# Substitutions in a minibinder against a bacterial Trm112 family protein

The binder covered a largely hydrophobic patch on its target, a bacterial Trm112 family protein. A short helix near the target's N-terminus and a loop from later in the chain formed most of this surface, with charged residues around the rim. All structures and binding outcomes described here were computed, and none was measured in an assay.

Target sequence: MGNQAPISEDLLNILRCPVGVHDKTKGDDPGRLRLVNNLWLVCDDSGYKYPIRDGIPVLLPEEGQKWKDVPESELPSVLPPESN

Starting minibinder, 67 residues: SEEKKKIALKYIEKAKENPKELYDGAKELGFSEEVKEELAKMIEEGSSKKEIIAFFIVALAIALYSD

Structure prediction before any mutation:
């Protein structure tokens, strides 16, 4: 049985936002990530968003900050080219 | 690089059967000594396959996409 999602549910449940994970005001397990449009990992605790490129979540604070001010509904459905 | 992405994805696929493969992947991809040591520790402690793969993926993102 193949998994058509870009990352498994088990992996999604373990990964944490590198910024949101440190926000103790958000409960006892902060930094959880949601998969959006099979392309983005969204952290509701920090507002950071991370693309999945070729099956690899780009879980870097710099990447997440870049998309922080972009509402989840406006995230691109096609990833922009990789930065240098 | 594209070559490093191909190598990494090969090792991730192999890790689904044996997570120890990721240590060899970390060596081939040139991950730091600190990352390789933590990976070896997780393997020795019997961390689950998914936890080891998740750690590797985070380290890989740093190697591939960090400025």
């Amino acid at each position: 049985m193949g998994n058509q999602a870009p990352i498994s549910e088990d992996l999604l449940n373990i990964l944490r936002c590198p910024v949101g994970v440190h926000d103790k005001t958000k409960g006892d397990d902060p930094g959880r990530l949601r998969l959006v449009n099979n392309l983005w990992l969204v952290c509701d605790d920090s507002g950071y968003k991370y693309p999945i490129r070729d099956g690899i979540p780009v879980l870097l604070p710099e990447e997440g900050q870049k998309w922080k001010d972009v509402p989840e509904s406006e995230l691109p459905s096609v990833l922009p080219p990789e930065s240098n | 690089s594209e070559e490093k992405k191909k190598i990494a994805l090969k090792y991730i696929e192999k890790a689904k059967e044996n997570p120890k493969e990721l240590y060899d992947g970390a060596k081939e991809l040139g991950f730091s000594e600190e990352v390789k040591e933590e990976l070896a520790k997780m393997i020795e402690e019997g961390s689950s396959k998914k936890e080891i793969i998740a750690f590797f993926i985070v380290a890989l993102a740093i190697a591939l996409y960090s400025d």

At the start, binder L9 in helix 1 and L60 and L64 in helix 4 gathered around target I56. Binder K5 formed salt bridges with target D54 and E82, while binder K50, I57 and Y65 extended the contact along helix 4.

## Trial 1: A54S and I57L

With A54S and I57L, predicted engagement with the target remained steady. In helix 4, A54 had only grazed target I14 and L15, whereas serine hydrogen-bonded to the target R16 backbone. Position 57 traded target L11 and P57 for L15. The rearrangement brought no clear advantage, and neither substitution was kept.

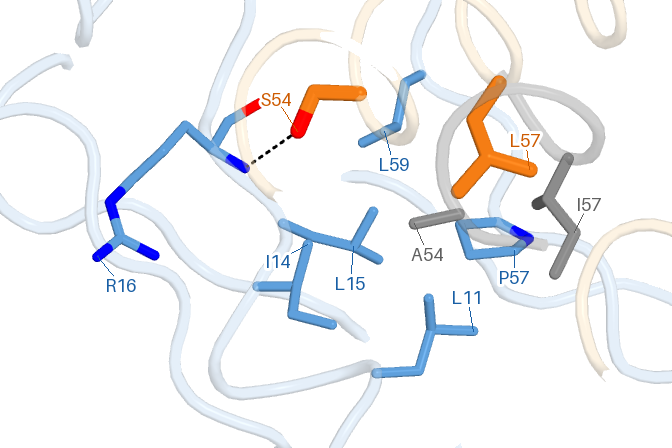
A54S and I57L near target L11, L15, R16 and P57, with old side chains gray, new ones orange and target residues blue. Each close-up shows one of several predicted models, with close polar atoms joined by dashes; the text goes by what most predictions agree on, which may be fewer bonds.

## Trial 2: A54Y and S66V

When A54Y and S66V were tried, modelled binding held level. The tyrosine lay against target L15 and hydrogen-bonded to the R16 backbone, while valine in the binder's terminal loop skimmed target L60, as serine had. The starting design stayed in place.

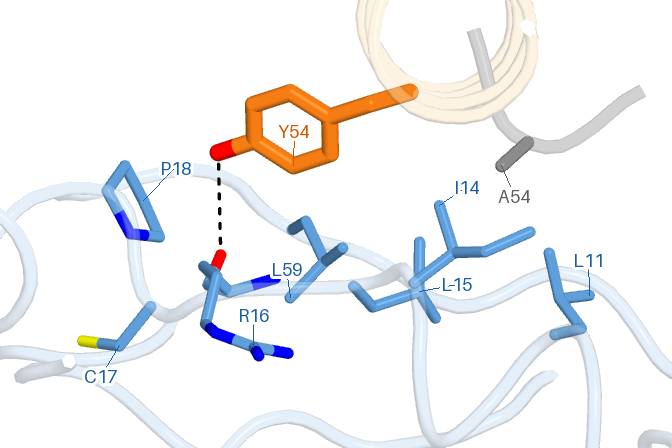
A54Y beside target I14, L15, R16 and P18.

## Trial 3: L64I

The L64I mutant was predicted to be affinity-neutral. Leucine near the end of helix 4 had rested on target I56, whereas isoleucine only brushed I56 and N84. Close packing here was apparently dispensable, but the substitution was not retained.

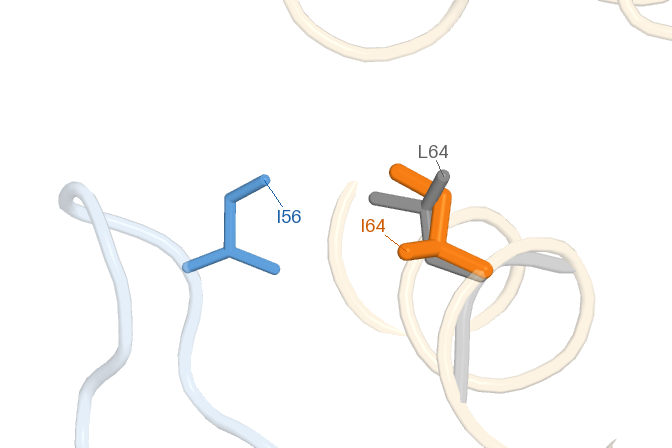
L64I next to target I56.

## Trial 4: K50A

For K50A, the computed verdict was improved binding. The helix 4 lysine had leaned on target I14; afterwards, alanine met target D10 and binder E51 took over the I14 contact. Removing a long, charged side chain may have let the two helices settle together more comfortably. This became the best design so far.

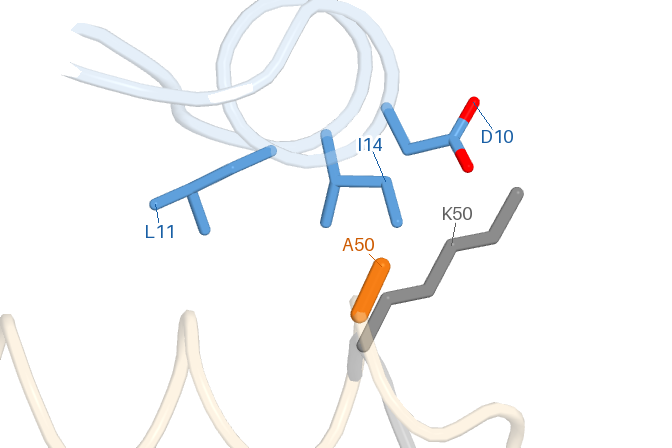
K50A facing target D10, L11 and I14.

## Trial 5: S66M

The S66M variant's hold on the target was predicted to fade. Serine in the terminal loop had scarcely reached target L60 and E62, and methionine made fuller contact with that leucine. Binder E2 also came close to target D54, a possible source of repulsion, though the contacts did not clearly explain the loss. Serine was retained.

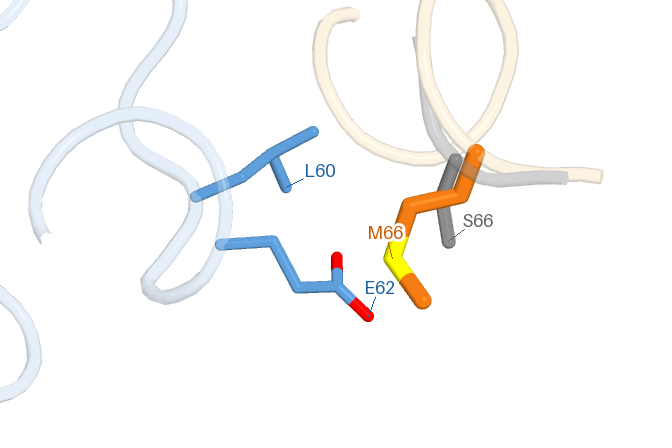
S66M near target L60 and E62.

## Trial 6: K16L and A54N

With K16L and A54N tried together, modelled binding rose sharply. In helix 1, K16 had lacked a stable partner, but leucine settled against target D10 and L11. In helix 4, asparagine kept alanine's contact with target L15 and added hydrogen bonds to the backbone of I14 and R16. An amide can both donate and accept hydrogen bonds, which suits exposed main chain.

Binder L9 and I12 also gained contacts with target G55 and L11, respectively, while the contacts made by binder A50 and E51 in trial 4 disappeared. This trial alone could not divide the credit, and both substitutions joined K50A in the best design so far.

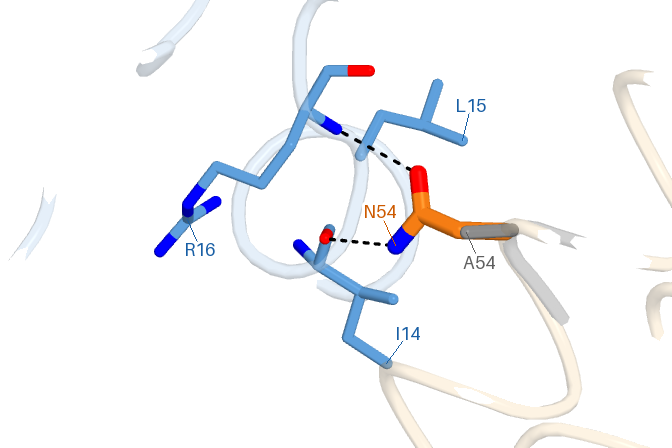
A54N beside target I14, L15 and R16, with the old binder superimposed on the new pose.

## Trial 7: L16K and A50K

The double reversion L16K and A50K was classed as affinity-reducing in the prediction. Binder K16 hydrogen-bonded to target S8 and still touched D10, but lost leucine's contact with L11. Where A50 had just grazed target I14, lysine lay against I14 and R16 and formed a salt bridge with D29. Lost hydrophobic contact, repulsion from target R16, or both may have outweighed the new polar bonds. Neither reversion was kept.

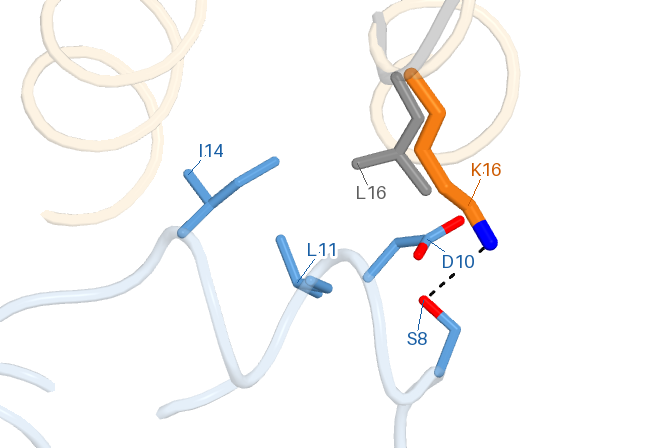
L16K near target S8, D10 and L11.

## Trial 8: N54S

The computed verdict on N54S was much weaker binding. Serine preserved the hydrogen bond to the target R16 backbone but gave up the one to I14, along with the packing against L15. This single change isolated the value of asparagine, which stayed: a short hydroxyl probably could not span both backbone sites.

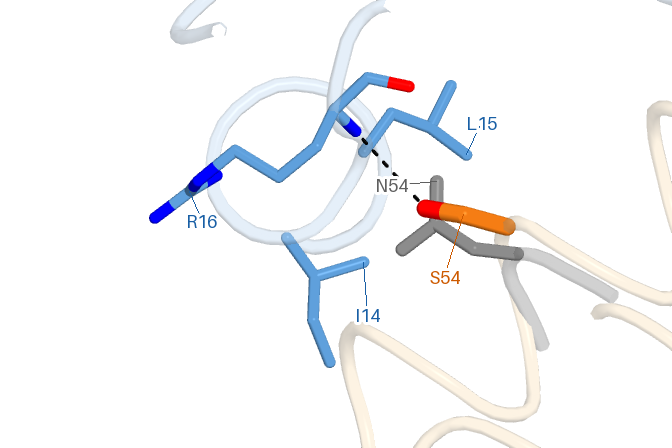
N54S alongside target I14, L15 and R16.

## Trial 9: Y65M

With Y65M, expected engagement with the target weakened. At the end of helix 4, tyrosine had nestled among target R53, I56, V58 and E82 and hydrogen-bonded to the R53 backbone. Methionine reached only target L60. The site seemed to favor a broad ring with a polar tip, and tyrosine was retained.

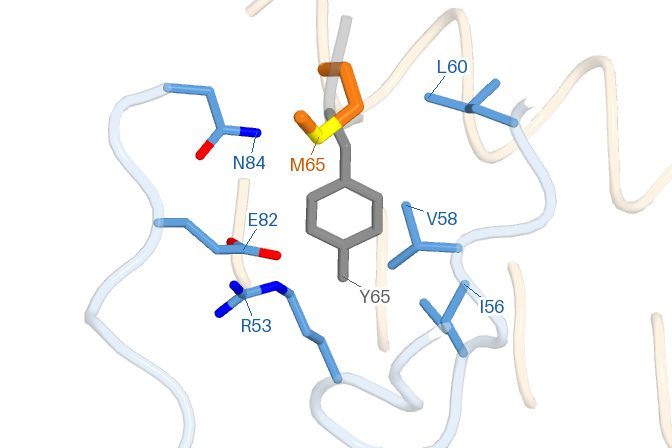
Y65M among target R53, I56, V58, L60 and E82.

## Trial 10: I57V

Trying I57V left modelled binding steady. Though one carbon smaller, valine in the middle of helix 4 touched target L15, P57 and L59 just as isoleucine had, which probably explained the tolerance. It was not carried forward.

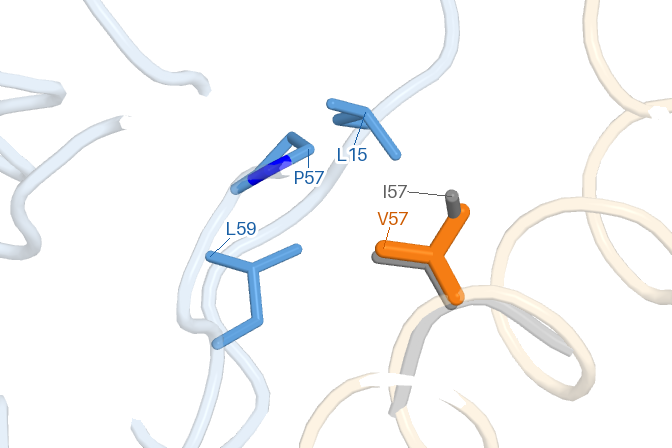
I57V facing target L15, P57 and L59.

## Trial 11: K5M and N54E

The K5M and N54E mutant was predicted to be strongly affinity-reducing. Methionine in helix 1 still lay against target D54 and I56 but could not make lysine's salt bridges to D54 and E82. Glutamate kept the target L15 contact and R16 backbone bond but lost the I14 bond, as expected of a carboxylate with no hydrogen to donate. Either loss could have mattered, and both substitutions were discarded.

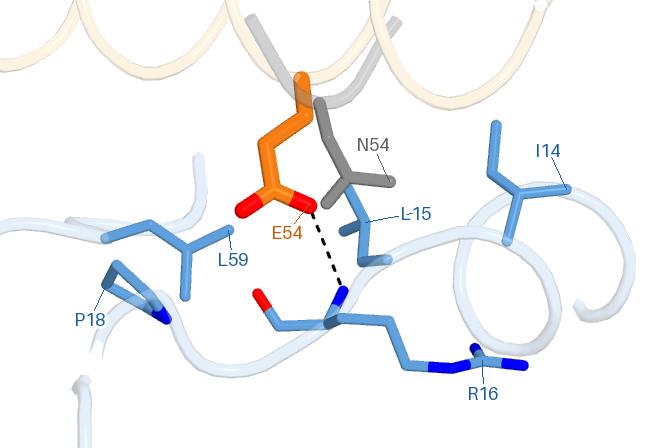
N54E near target I14, L15 and R16.

## Trial 12: I62H

For I62H, the computed verdict was essentially unchanged binding. Isoleucine in helix 4 had rested against target L60, which histidine hardly reached. That contact appeared to contribute little, and the best design so far stood.

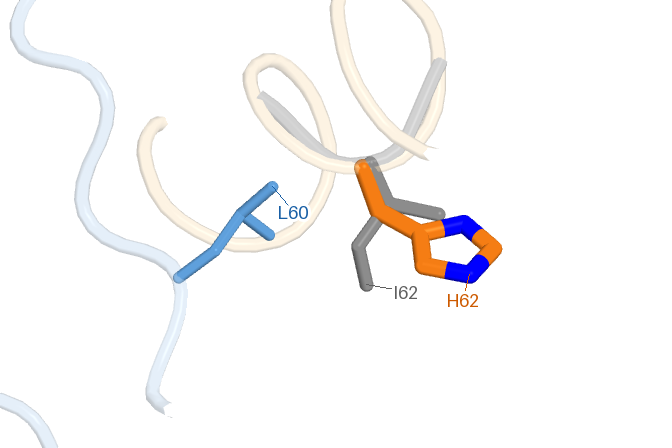
I62H beside target L60.

## Trial 13: S66M

On this newer background, the S66M variant's predicted engagement remained steady. Methionine again turned a glancing contact with target L60 into a fuller one, without benefit, and was not kept. The difference from trial 5 suggested that its effect depended on the rest of the binder.

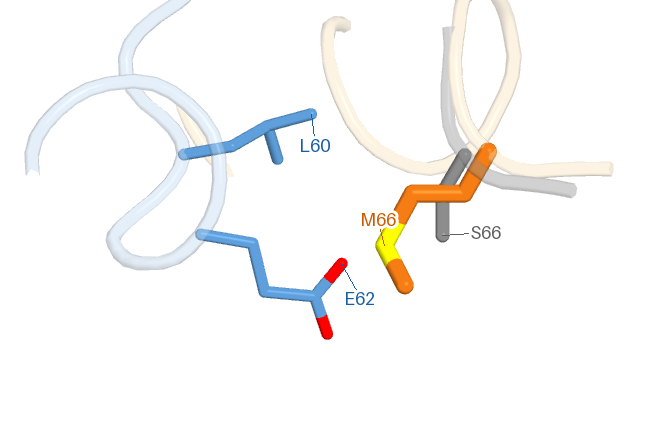
S66M alongside target L60 and E62.

## Trial 14: A61W and Y65Q

When A61W and Y65Q were tried, modelled binding dropped steeply. Alanine in helix 4 had sat against target V58 and L60; tryptophan added R53, I56 and P57, including a hydrogen bond to the P57 backbone. Glutamine, however, lost all of tyrosine's contacts and only skimmed target L60. Binder N54 also lost its bond to target I14 and its contact with L15. The bulky indole may have displaced the helix, but its effect could not be separated from the loss of tyrosine. Neither was kept.

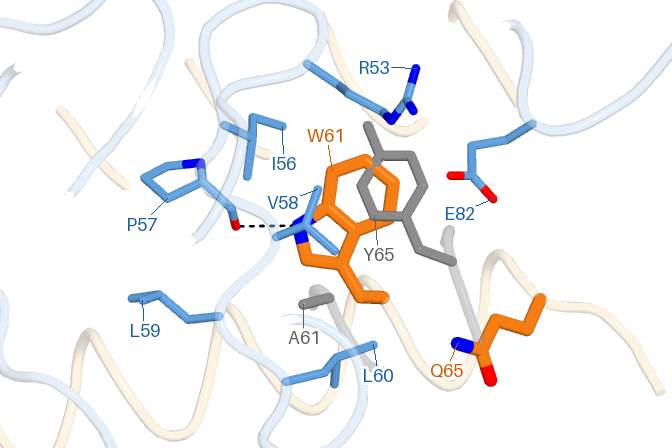
A61W and Y65Q near target R53, P57, V58, L60 and E82.

## Trial 15: V58I and S66M

The V58I and S66M mutant came out affinity-neutral in the prediction. Position 58 in helix 4 remained at the fringe of target L59 and L60, now also brushing P18. Methionine made closer contact with target L60 than serine had, while binder I62 lost its own, perhaps an even exchange. The pair was set aside.

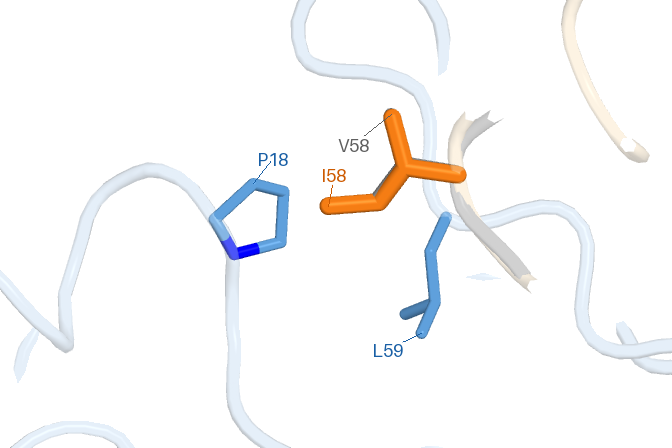
V58I near target P18 and L59.

## Trial 16: L60Y

For L60Y in the binder, the computed verdict was far poorer binding. Both side chains rested on target I56, but with tyrosine, binder K5, K49 and I57 lost their contacts with target I56, I14 and L15, respectively. The larger ring on helix 4 probably disturbed the fit across the interface. Leucine stayed.

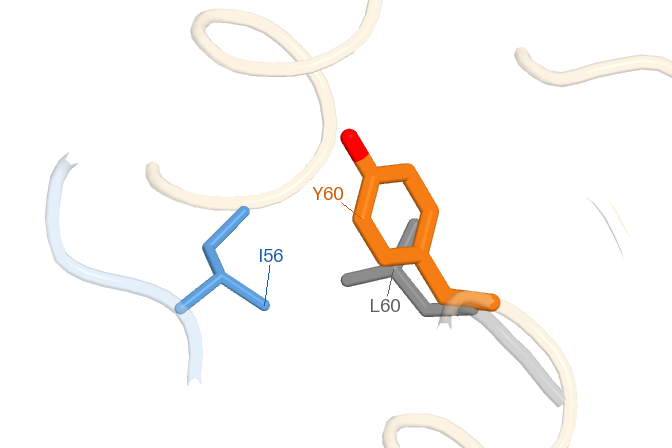
Binder L60Y next to target I56.

## Trial 17: A63D

The A63D variant's engagement with the target was predicted to stay about the same. Neither side chain at this helix 4 position made lasting contact with the target, so the added charge presumably lay clear of the interface. It was not adopted.

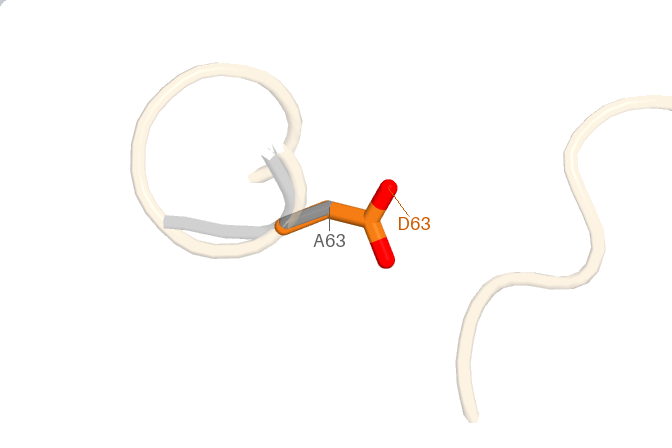
A63D, with no target residue close enough to be drawn.

## Trial 18: K5Y and N54W

With K5Y and N54W tried together, modelled binding fell sharply. Tyrosine still touched target D54 but lost the salt bridges and the I56 contact. Tryptophan kept the target R16 backbone bond and lay against R16 and P18, giving up the I14 bond and L15 contact. Aromatic bulk apparently could not replace these polar interactions, though the loss could not be assigned to either substitution. Both were discarded.

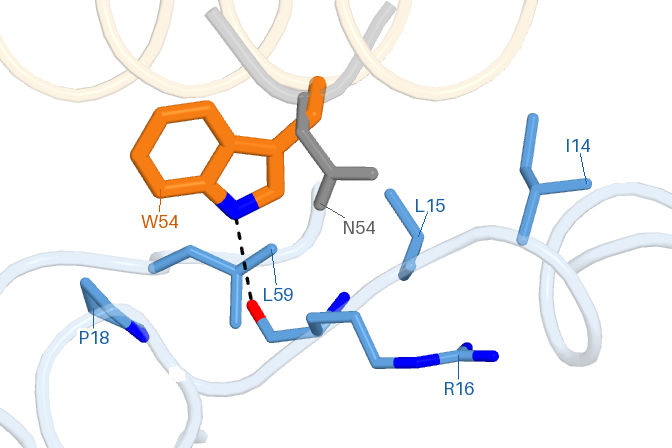
N54W beside target I14, L15, R16 and P18.

## The final design and what the target wants

The best design overall came from trial 6 and carried K16L, K50A and A54N. It was predicted to bind far better than the start, with a confidently modelled interface.

Final sequence: SEEKKKIALKYIEKALENPKELYDGAKELGFSEEVKEELAKMIEEGSSKAEIINFFIVALAIALYSD

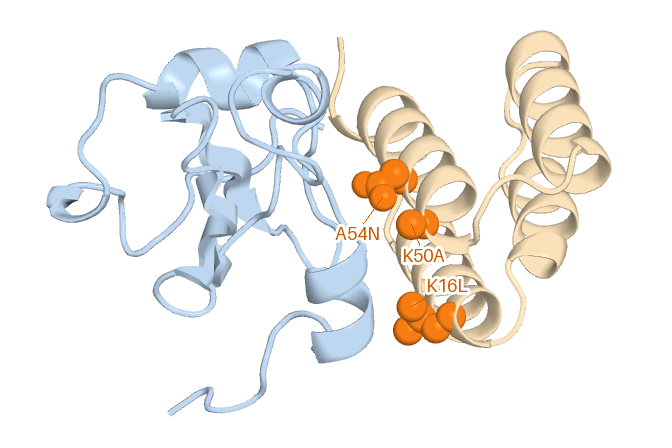
The whole final complex, with the target pale blue, the binder pale orange and side chains that differ from the start as orange spheres.

The predictions most clearly favored asparagine at binder position 54, bonded to the backbone of both target I14 and R16. Serine, tyrosine, glutamate and tryptophan each made only the R16 bond, and no variant carrying them improved. At the other end of helix 4, the predictions favored tyrosine at 65, combining broad packing with a bond to the target R53 backbone.

Between these anchors, the modelled interface suited modest hydrophobic side chains: isoleucine or valine at binder position 57, leucine at 60 and probably alanine at 61. Alanine was preferred to lysine at 50. Leucine at 16 against target L11, and lysine at 5 against target D54 and E82, also appeared favorable, although both were tested only in paired substitutions.

The predictions argued against aromatic bulk at binder position 60, and possibly 61, and against sacrificing backbone hydrogen bonds for extra contact. The substitutions tried at binder positions 58, 62, 63, 64 and 66 offered no predicted gain.